# Minibinder interface review: a Clostridia DUF4351 protein

A tyrosine stands on a helix near the C-terminal end of the target, with a methionine about a turn away and acidic residues on either side. The target is a DUF4351 domain-containing protein from Clostridia, possibly just one domain of it, and the binder is a helical miniprotein of 69 residues.

Target sequence: MIFREVENMLDLEQSAGYRRIFNKGIEKGIEKGIEKGMEKGRRETLRENVLRLLYRKFKKLPAPYVEKIRTLDEYALGMILDNIFEINSLSELEEYL

Starting binder: SVKEELDKLISQMEEILKKGKLTEEDKKELRELLEQAKKILKDNPEAKDFKPFYQKKGIEIHKEVNKQN

Predicted structure:
Amino acid sequence: MIFREVENMLDLEQSAGYRRIFNKGIEKGIEKGIEKGMEKGRRETLRENVLRLLYRKFKKLPAPYVEKIRTLDEYALGMILDNIFEINSLSELEEYL
Amino acid sequence: SVKEELDKLISQMEEILKKGKLTEEDKKELRELLEQAKKILKDNPEAKDFKPFYQKKGIEIHKEVNKQN
């Protein structure tokens, strides 16, 4: 009788442990989805800022440069932004593409 | 020193790249190390004289990471 209650408590403990693992899996999935969404948002914002600054600096960007910039990830866009004052020609811009 | 920190980061990244085929964890680590190096260069304007060398290294490593996708 007492052993049955201990076994039921162990079953509940295992079930609670399973729910904790399962809920942690769901939390990991949501975290990953938020991380991916935030990464995409940052890249889009950086791309807009980089393009806006380059247009102000050069007045006109040839379409191939605009298209290449649209494919860049956050790291590459950030490098252009961080060095915007040192980029004074299309040749110098190409080093970042 | 700033130079020594950057050299350590570059060495870490190059050691990971020597593995040949990179796992997704390897790529994530490389991207984090690249961001750390970029932040060090951004935060230390006195690094002007050696900044171009380390930026070129970072861009080359970043392109190598993206080739493996």
């Amino acid at each position: 009788m007492i052993f049955r209650e201990v076994e039921n408590m162990l079953d509940l403990e295992q079930s609670a442990g399973y729910r904790r693992i399962f809920n942690k899996g769901i939390e990991k999935g949501i975290e990953k989805g938020i991380e991916k969404g935030m990464e995409k948002g940052r890249r889009e914002t950086l791309r807009e800022n980089v393009l806006r600054l380059l247009y102000r600096k050069f007045k006109k960007l040839p379409a191939p440069y605009v298209e290449k910039i649209r494919t860049l990830d956050e790291y590459a866009l950030g490098m252009i932004l961080d060095n915007i004052f040192e980029i004074n020609s299309l040749s110098e811009l190409e080093e970042y593409l | 020193s700033v130079k020594e920190e950057l050299d350590k980061l570059i060495s870490q990244m190059e050691e990971i790249l020597k593995k040949g085929k990179l796992t997704e964890e390897d790529k994530k680590e490389l991207r984090e190390l690249l961001e750390q190096a970029k932040k060090i260069l951004k935060d230390n304007p006195e690094a002007k004289d050696f900044k171009p060398f380390y930026q070129k290294k970072g861009i080359e490593i970043h392109k190598e990471v993206n080739k493996q996708n």

All structures and outcomes here come from computational prediction of the interface, and none is measured.

The tyrosine is Tyr75 and the methionine is Met79. From the binder's second helix, Leu34 rests on Tyr75, Lys38 lies against both, and Lys42 forms a salt bridge with the target's Asp82. From the third helix, Gln55 touches Met79 and hydrogen-bonds to the target's Asn83, while Ile59 sits against the target's Met79 and Tyr96. The binder's His62 leans on Tyr75 and hydrogen-bonds to the target's Asp73.

Each mutant carries one swap in the binder and is compared with the reference, the best design up to that point.

## His62Arg

His62Arg is inferior to the starting design by the score. Histidine lies against the target's Asp73 and Tyr75 and hydrogen-bonds to the aspartate, but the arginine mutant cannot be placed with confidence. A positive charge might seem a natural partner for Asp73, though arginine may be too long for this spot.

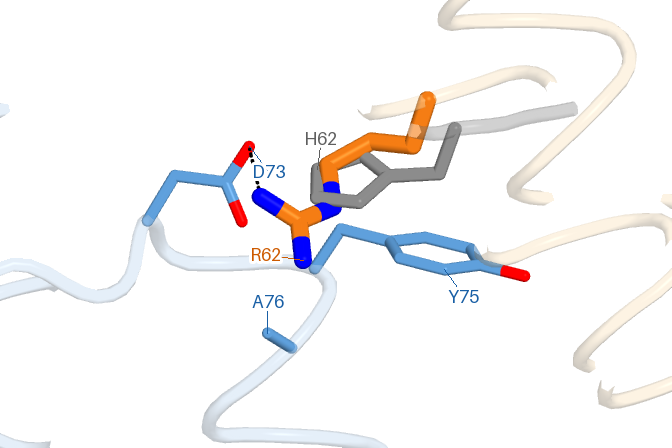
His62Arg beside Asp73, Tyr75 and Ala76, with the old side chain in gray, the new one in orange and target residues in blue. Only one of the repeated predictions is pictured each time, with dashes for its possible hydrogen bonds; the text follows the consensus of the predictions, so the two can differ.

## Lys38Arg

Lys38Arg improves predicted binding and becomes the reference. Arginine keeps lysine's contacts with the target's Tyr75 and Met79, extends them to Gly78 and Asp82, and forms a salt bridge with Asp82. Its longer reach and broad guanidinium group probably let it cover the helix surface and meet the acid at once. The binder's Glu35 also comes near the like-charged Glu74 of the target.

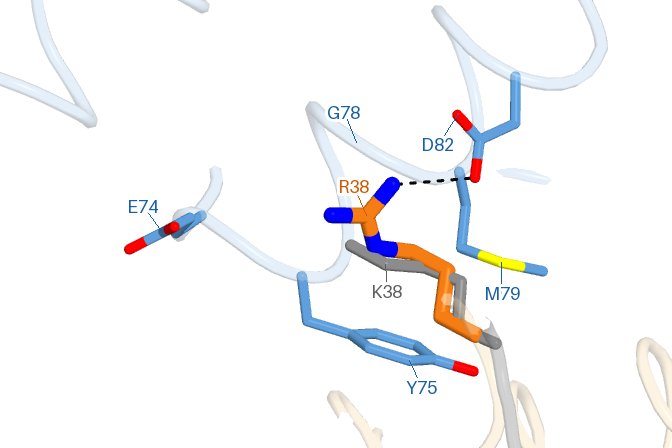
Lys38Arg with the target's Glu74, Tyr75, Gly78, Met79 and Asp82.

## Leu34Trp

The Leu34Trp mutant is far less likely to bind, by the model. Leucine rests on the target's Tyr75, whereas tryptophan yields no reliable arrangement of the complex. The large, rigid indole may not fit where leucine does.

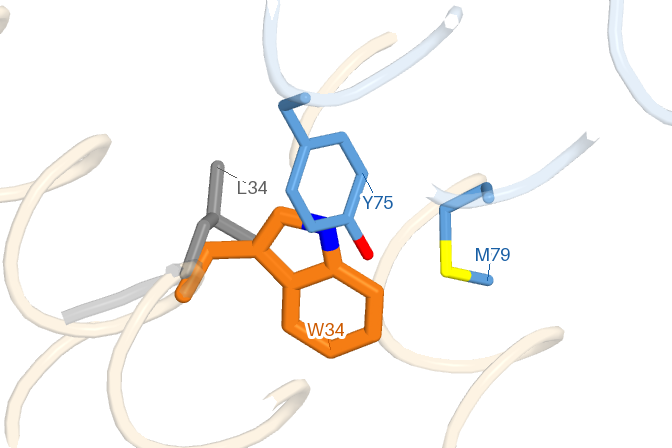
Leu34Trp laid onto the earlier design's pose, near the target's Tyr75 and Met79.

## Leu34Lys

With Leu34Lys, predicted binding is sharply reduced. Leucine's contact with the target's Tyr75 again gives way to an uncertain pose. Lysine is slender but charged, so taken with tryptophan it suggests that this position needs both moderate size and a nonpolar surface.

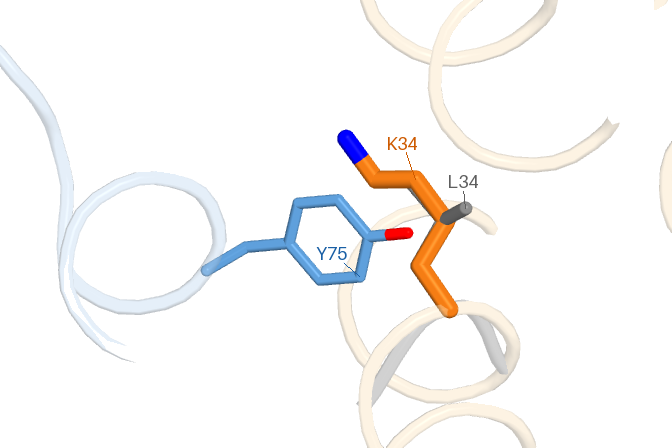
Leu34Lys overlaid on the earlier design's pose, beside the target's Tyr75.

## His62Asn

His62Asn is superior by the score and joins Arg38 in the reference. Asparagine keeps the hydrogen bond to the target's Asp73 and the contact with Tyr75, though it no longer packs against the aspartate. Further along the binder, Lys63 gains a hydrogen bond to the backbone of the target's Leu97, and Asn66 gains one to Asp73. The smaller side chain may let this end of the helix settle against the target.

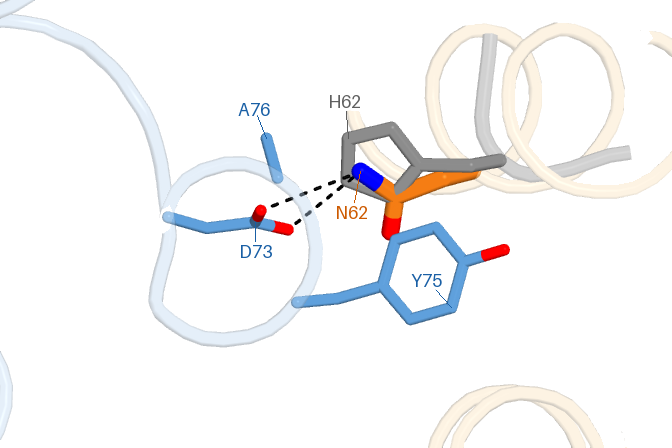
His62Asn among the target's Asp73, Tyr75 and Ala76.

## Asn66Asp

Asn66Asp reduces predicted binding. Asparagine hydrogen-bonds to the target's Asp73, while aspartate loses that bond and puts a negative charge nearby. The side chains are nearly the same shape, so the likely cause is the exchange of a hydrogen-bond donor for a repelling charge.

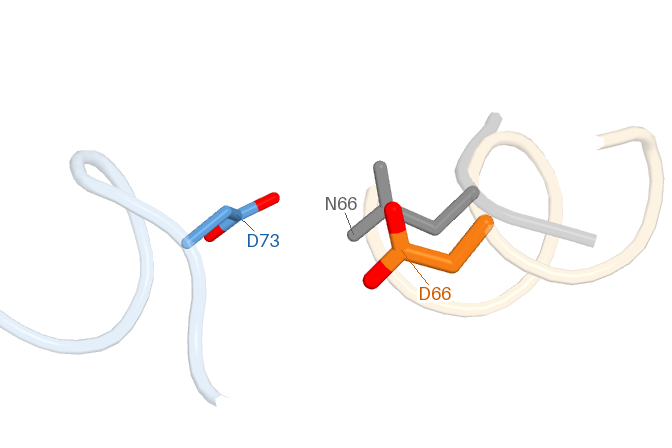
Asn66Asp next to the target's Asp73.

## Lys63Met

By the model, Lys63Met is much less likely to bind. Lysine hydrogen-bonds to the backbone of the target's Leu97, and with methionine the binder has no dependable position. Methionine is similarly long and flexible but lacks the amino group, which points to the polar tip as the useful part.

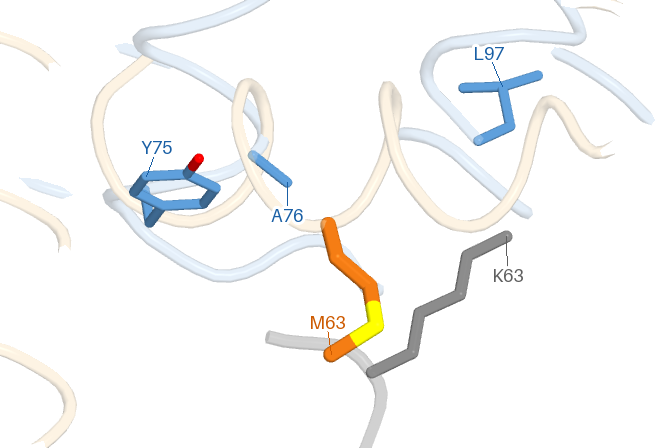
Lys63Met placed on the earlier design's pose, with the target's Tyr75, Ala76 and Leu97.

## Asn62Leu

The score puts Asn62Leu far below the reference. Asparagine engages both Asp73 and Tyr75 of the target, while the leucine mutant has no convincing pose. Leucine is close in size but cannot hydrogen-bond to the aspartate. Together with the arginine and histidine results, this suggests a preference for a compact polar group.

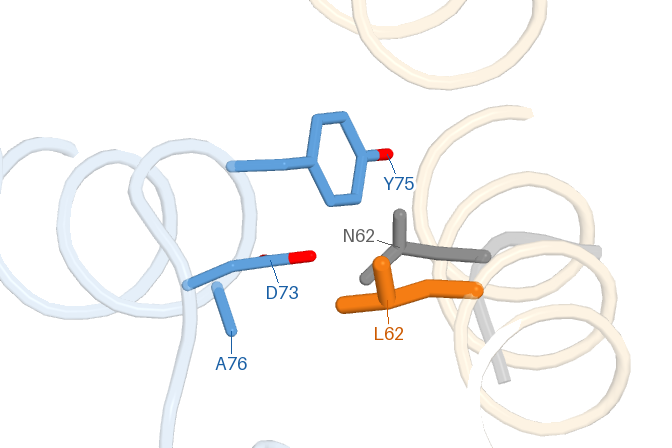
Asn62Leu with the target's Asp73, Tyr75 and Ala76.

## Lys42Glu

Predicted binding drops with Lys42Glu. Both side chains lie against the target's Asp82, but lysine forms a salt bridge where glutamate brings like charges together. Since the contact itself survives, the reversed charge is the probable cause.

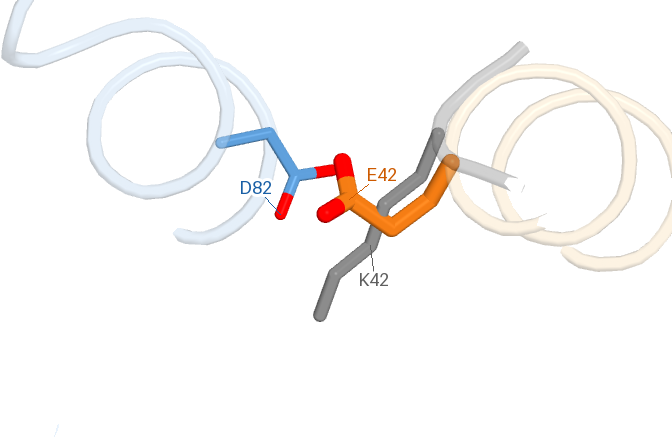
Lys42Glu beside the target's Asp82.

## Arg38Gln

Arg38Gln gives a mutant that is inferior by the score. In the reference, arginine spans the target's Tyr75, Gly78, Met79 and Asp82, with a hydrogen bond to the Gly78 backbone and a salt bridge to Asp82. Glutamine manages only contact with Met79 and a hydrogen bond to Asp82. The shorter, neutral side chain appears to give up both coverage and electrostatic attraction.

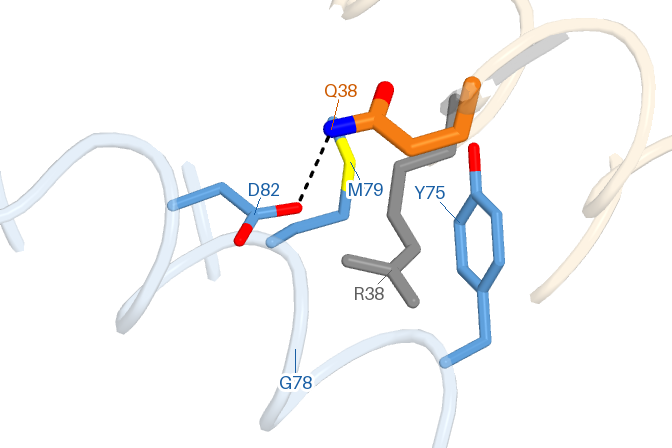
Arg38Gln against the target's Tyr75, Gly78, Met79 and Asp82.

## Lys51Asn

Lys51Asn leaves predicted binding essentially unchanged, so lysine stays. It hydrogen-bonds to the target's Asn83, whereas asparagine makes no lasting contact. That bond seems to add little, perhaps because water can satisfy the same groups.

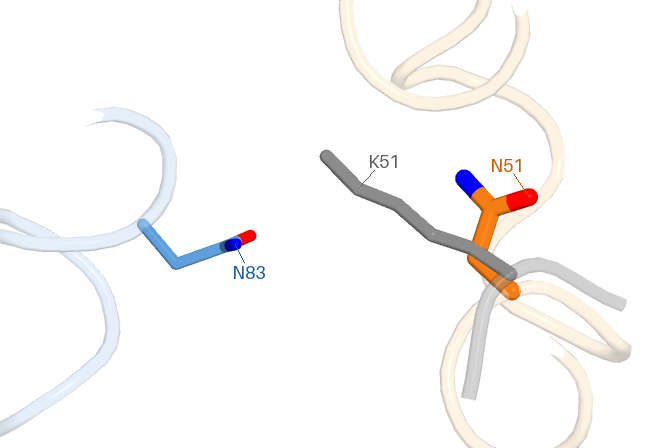
Lys51Asn near the target's Asn83.

## Lys63Leu

Lys63Leu is far inferior to the reference by the score. Lysine's hydrogen bond to the backbone of the target's Leu97 is no longer possible, and the model cannot settle on a pose. Branched leucine and unbranched methionine fare alike, which supports the inference that a nonpolar side chain cannot stand in for the charged donor.

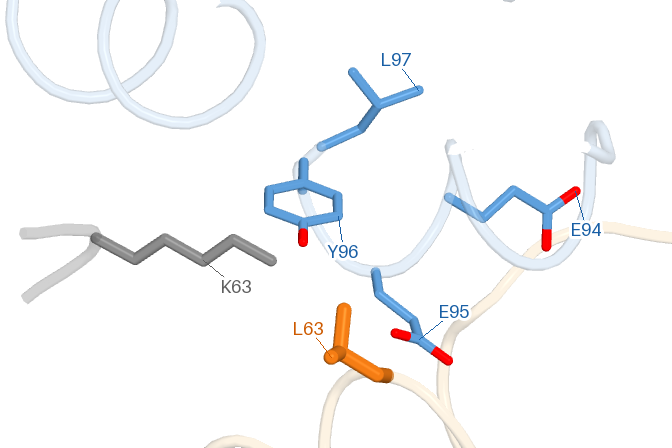
Lys63Leu laid onto the earlier design's pose, with the target's Glu94, Glu95, Tyr96 and Leu97.

## Glu35Asp

The Glu35Asp mutant is about as likely to bind as the reference, by the model, and is not carried forward. Glutamate only grazes the target's Glu74 and Tyr75, and aspartate grazes Tyr75 alone. With so little contact and the same charge, shortening the side chain seems to matter little.

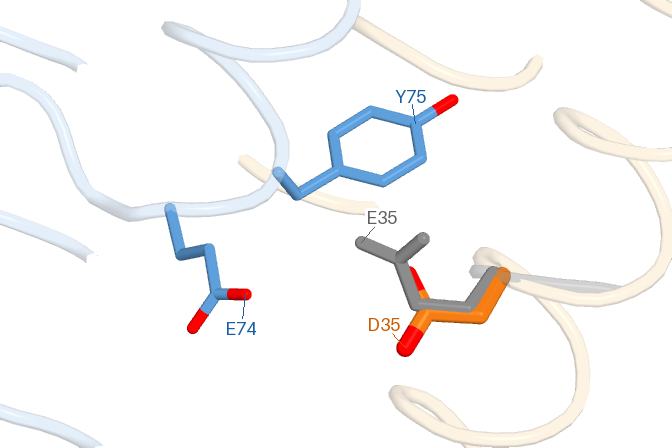
Glu35Asp by the target's Glu74 and Tyr75.

## Arg38Val

Arg38Val greatly reduces predicted binding. Arginine's reach from the target's Tyr75 to Asp82 is replaced by a short nonpolar branch, and no trustworthy pose emerges. Valine can form neither the salt bridge nor the hydrogen bond to the Gly78 backbone. Across the residues tried here, length combined with a positive, hydrogen-bonding tip appears to count most.

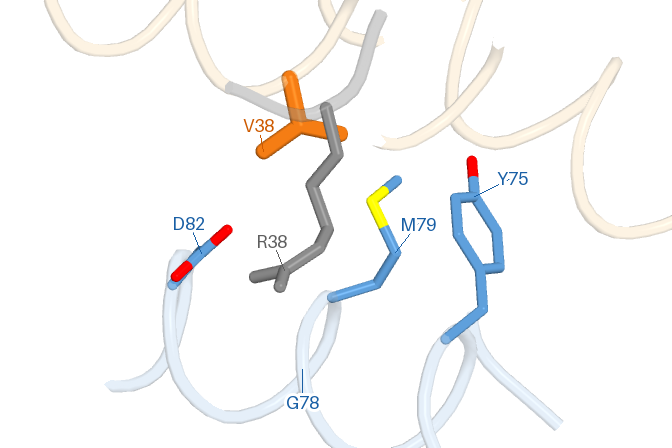
Arg38Val superimposed on the earlier design's pose, with the target's Tyr75, Gly78, Met79 and Asp82.

## Gln55Phe

With Gln55Phe, the model makes binding far less likely. Phenylalanine keeps glutamine's contact with the target's Met79 and adds Tyr96, but it loses the hydrogen bond to Asn83 and the binder shifts.

In the new position, the backbone of the binder's Leu34 hydrogen-bonds to the target's Tyr75, Pro52 meets the target's Glu95, and Ile59 meets the target's Ala76. However, Ile59 leaves Tyr96, and the hydrogen bonds from the binder's Lys63 to Leu97 and Asn66 to Asp73 disappear. The rigid ring seems to find its nonpolar partners at the expense of the rest of the third helix.

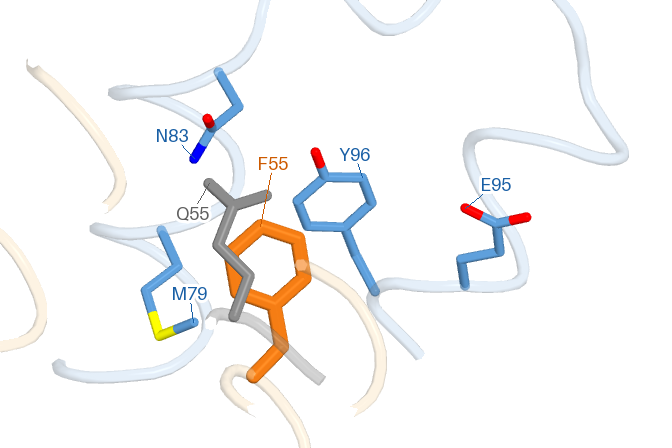
Gln55Phe with the target's Met79, Asn83, Glu95 and Tyr96.

## Ile59Val

By the score, Ile59Val is inferior. Isoleucine sits against the target's Met79 and Tyr96, while valine only brushes Tyr75 and Glu95. Valine is just one carbon smaller, but that appears to leave it short of the nonpolar patch.

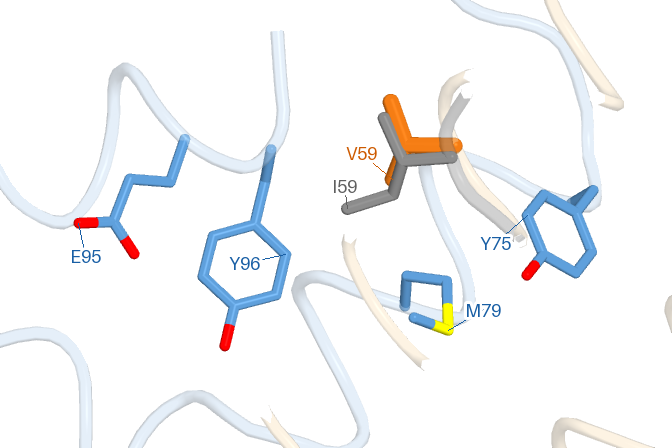
Ile59Val amid the target's Tyr75, Met79, Glu95 and Tyr96.

## Gln55Lys

Predicted binding improves with Gln55Lys, which becomes the reference. Lysine keeps glutamine's contact with the target's Met79 and its hydrogen bond to Asn83. It also packs against Asn83, hydrogen-bonds to Tyr96 and forms a salt bridge with Glu86. Unlike phenylalanine, it can lay a flexible chain along the methionine and carry a charge to the polar groups beyond, which probably explains the gain.

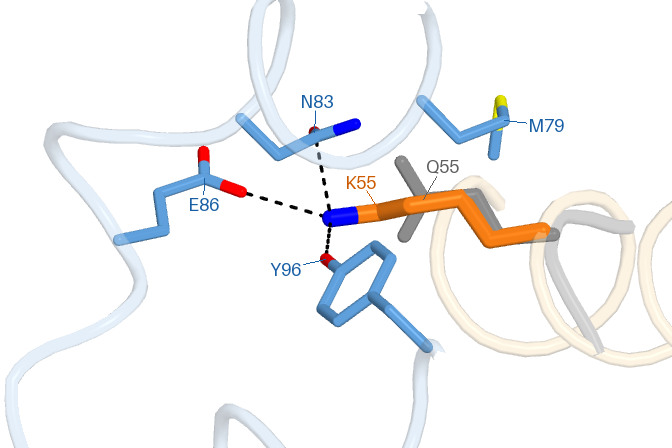
Gln55Lys with the target's Met79, Asn83, Glu86 and Tyr96.

## The resulting design

The best design overall combines Lys38Arg, His62Asn and Gln55Lys. It is far superior to the start by the score, and its interface is predicted with confidence.

Final binder: SVKEELDKLISQMEEILKKGKLTEEDKKELRELLEQARKILKDNPEAKDFKPFYKKKGIEINKEVNKQN

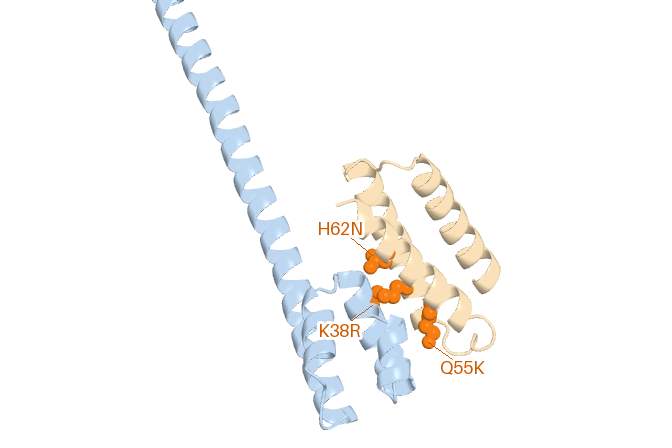
The whole final complex, with the target in pale blue, the binder in pale orange and the side chains that differ from the start as orange spheres.

## What this target wants from a binder

The predictions favor medium-sized aliphatic side chains on the target's nonpolar patch, with binder Leu34 on Tyr75 and Ile59 on Tyr96. Bulk or charge at position 34 is best avoided, as is shortening position 59.

Around that patch, they favor long, positively charged side chains. Binder Arg38 covers the target's Tyr75, Gly78 and Met79 and shares Asp82 with Lys42, while Lys55 crosses Met79 to reach Asn83, Glu86 and Tyr96. Shorter neutral residues at position 38, an acid at 42 and an aromatic ring at 55 all lower predicted binding.

Toward the end of the binder's third helix, the predictions favor hydrogen-bond donors: compact Asn62 and Asn66 for the target's Asp73, and Lys63 for the backbone of its Leu97. Nonpolar residues at 62 or 63, arginine at 62 and an acid at 66 are disfavored. Binder positions 35 and 51 each tolerate the one swap tried and seem to carry little of the interface.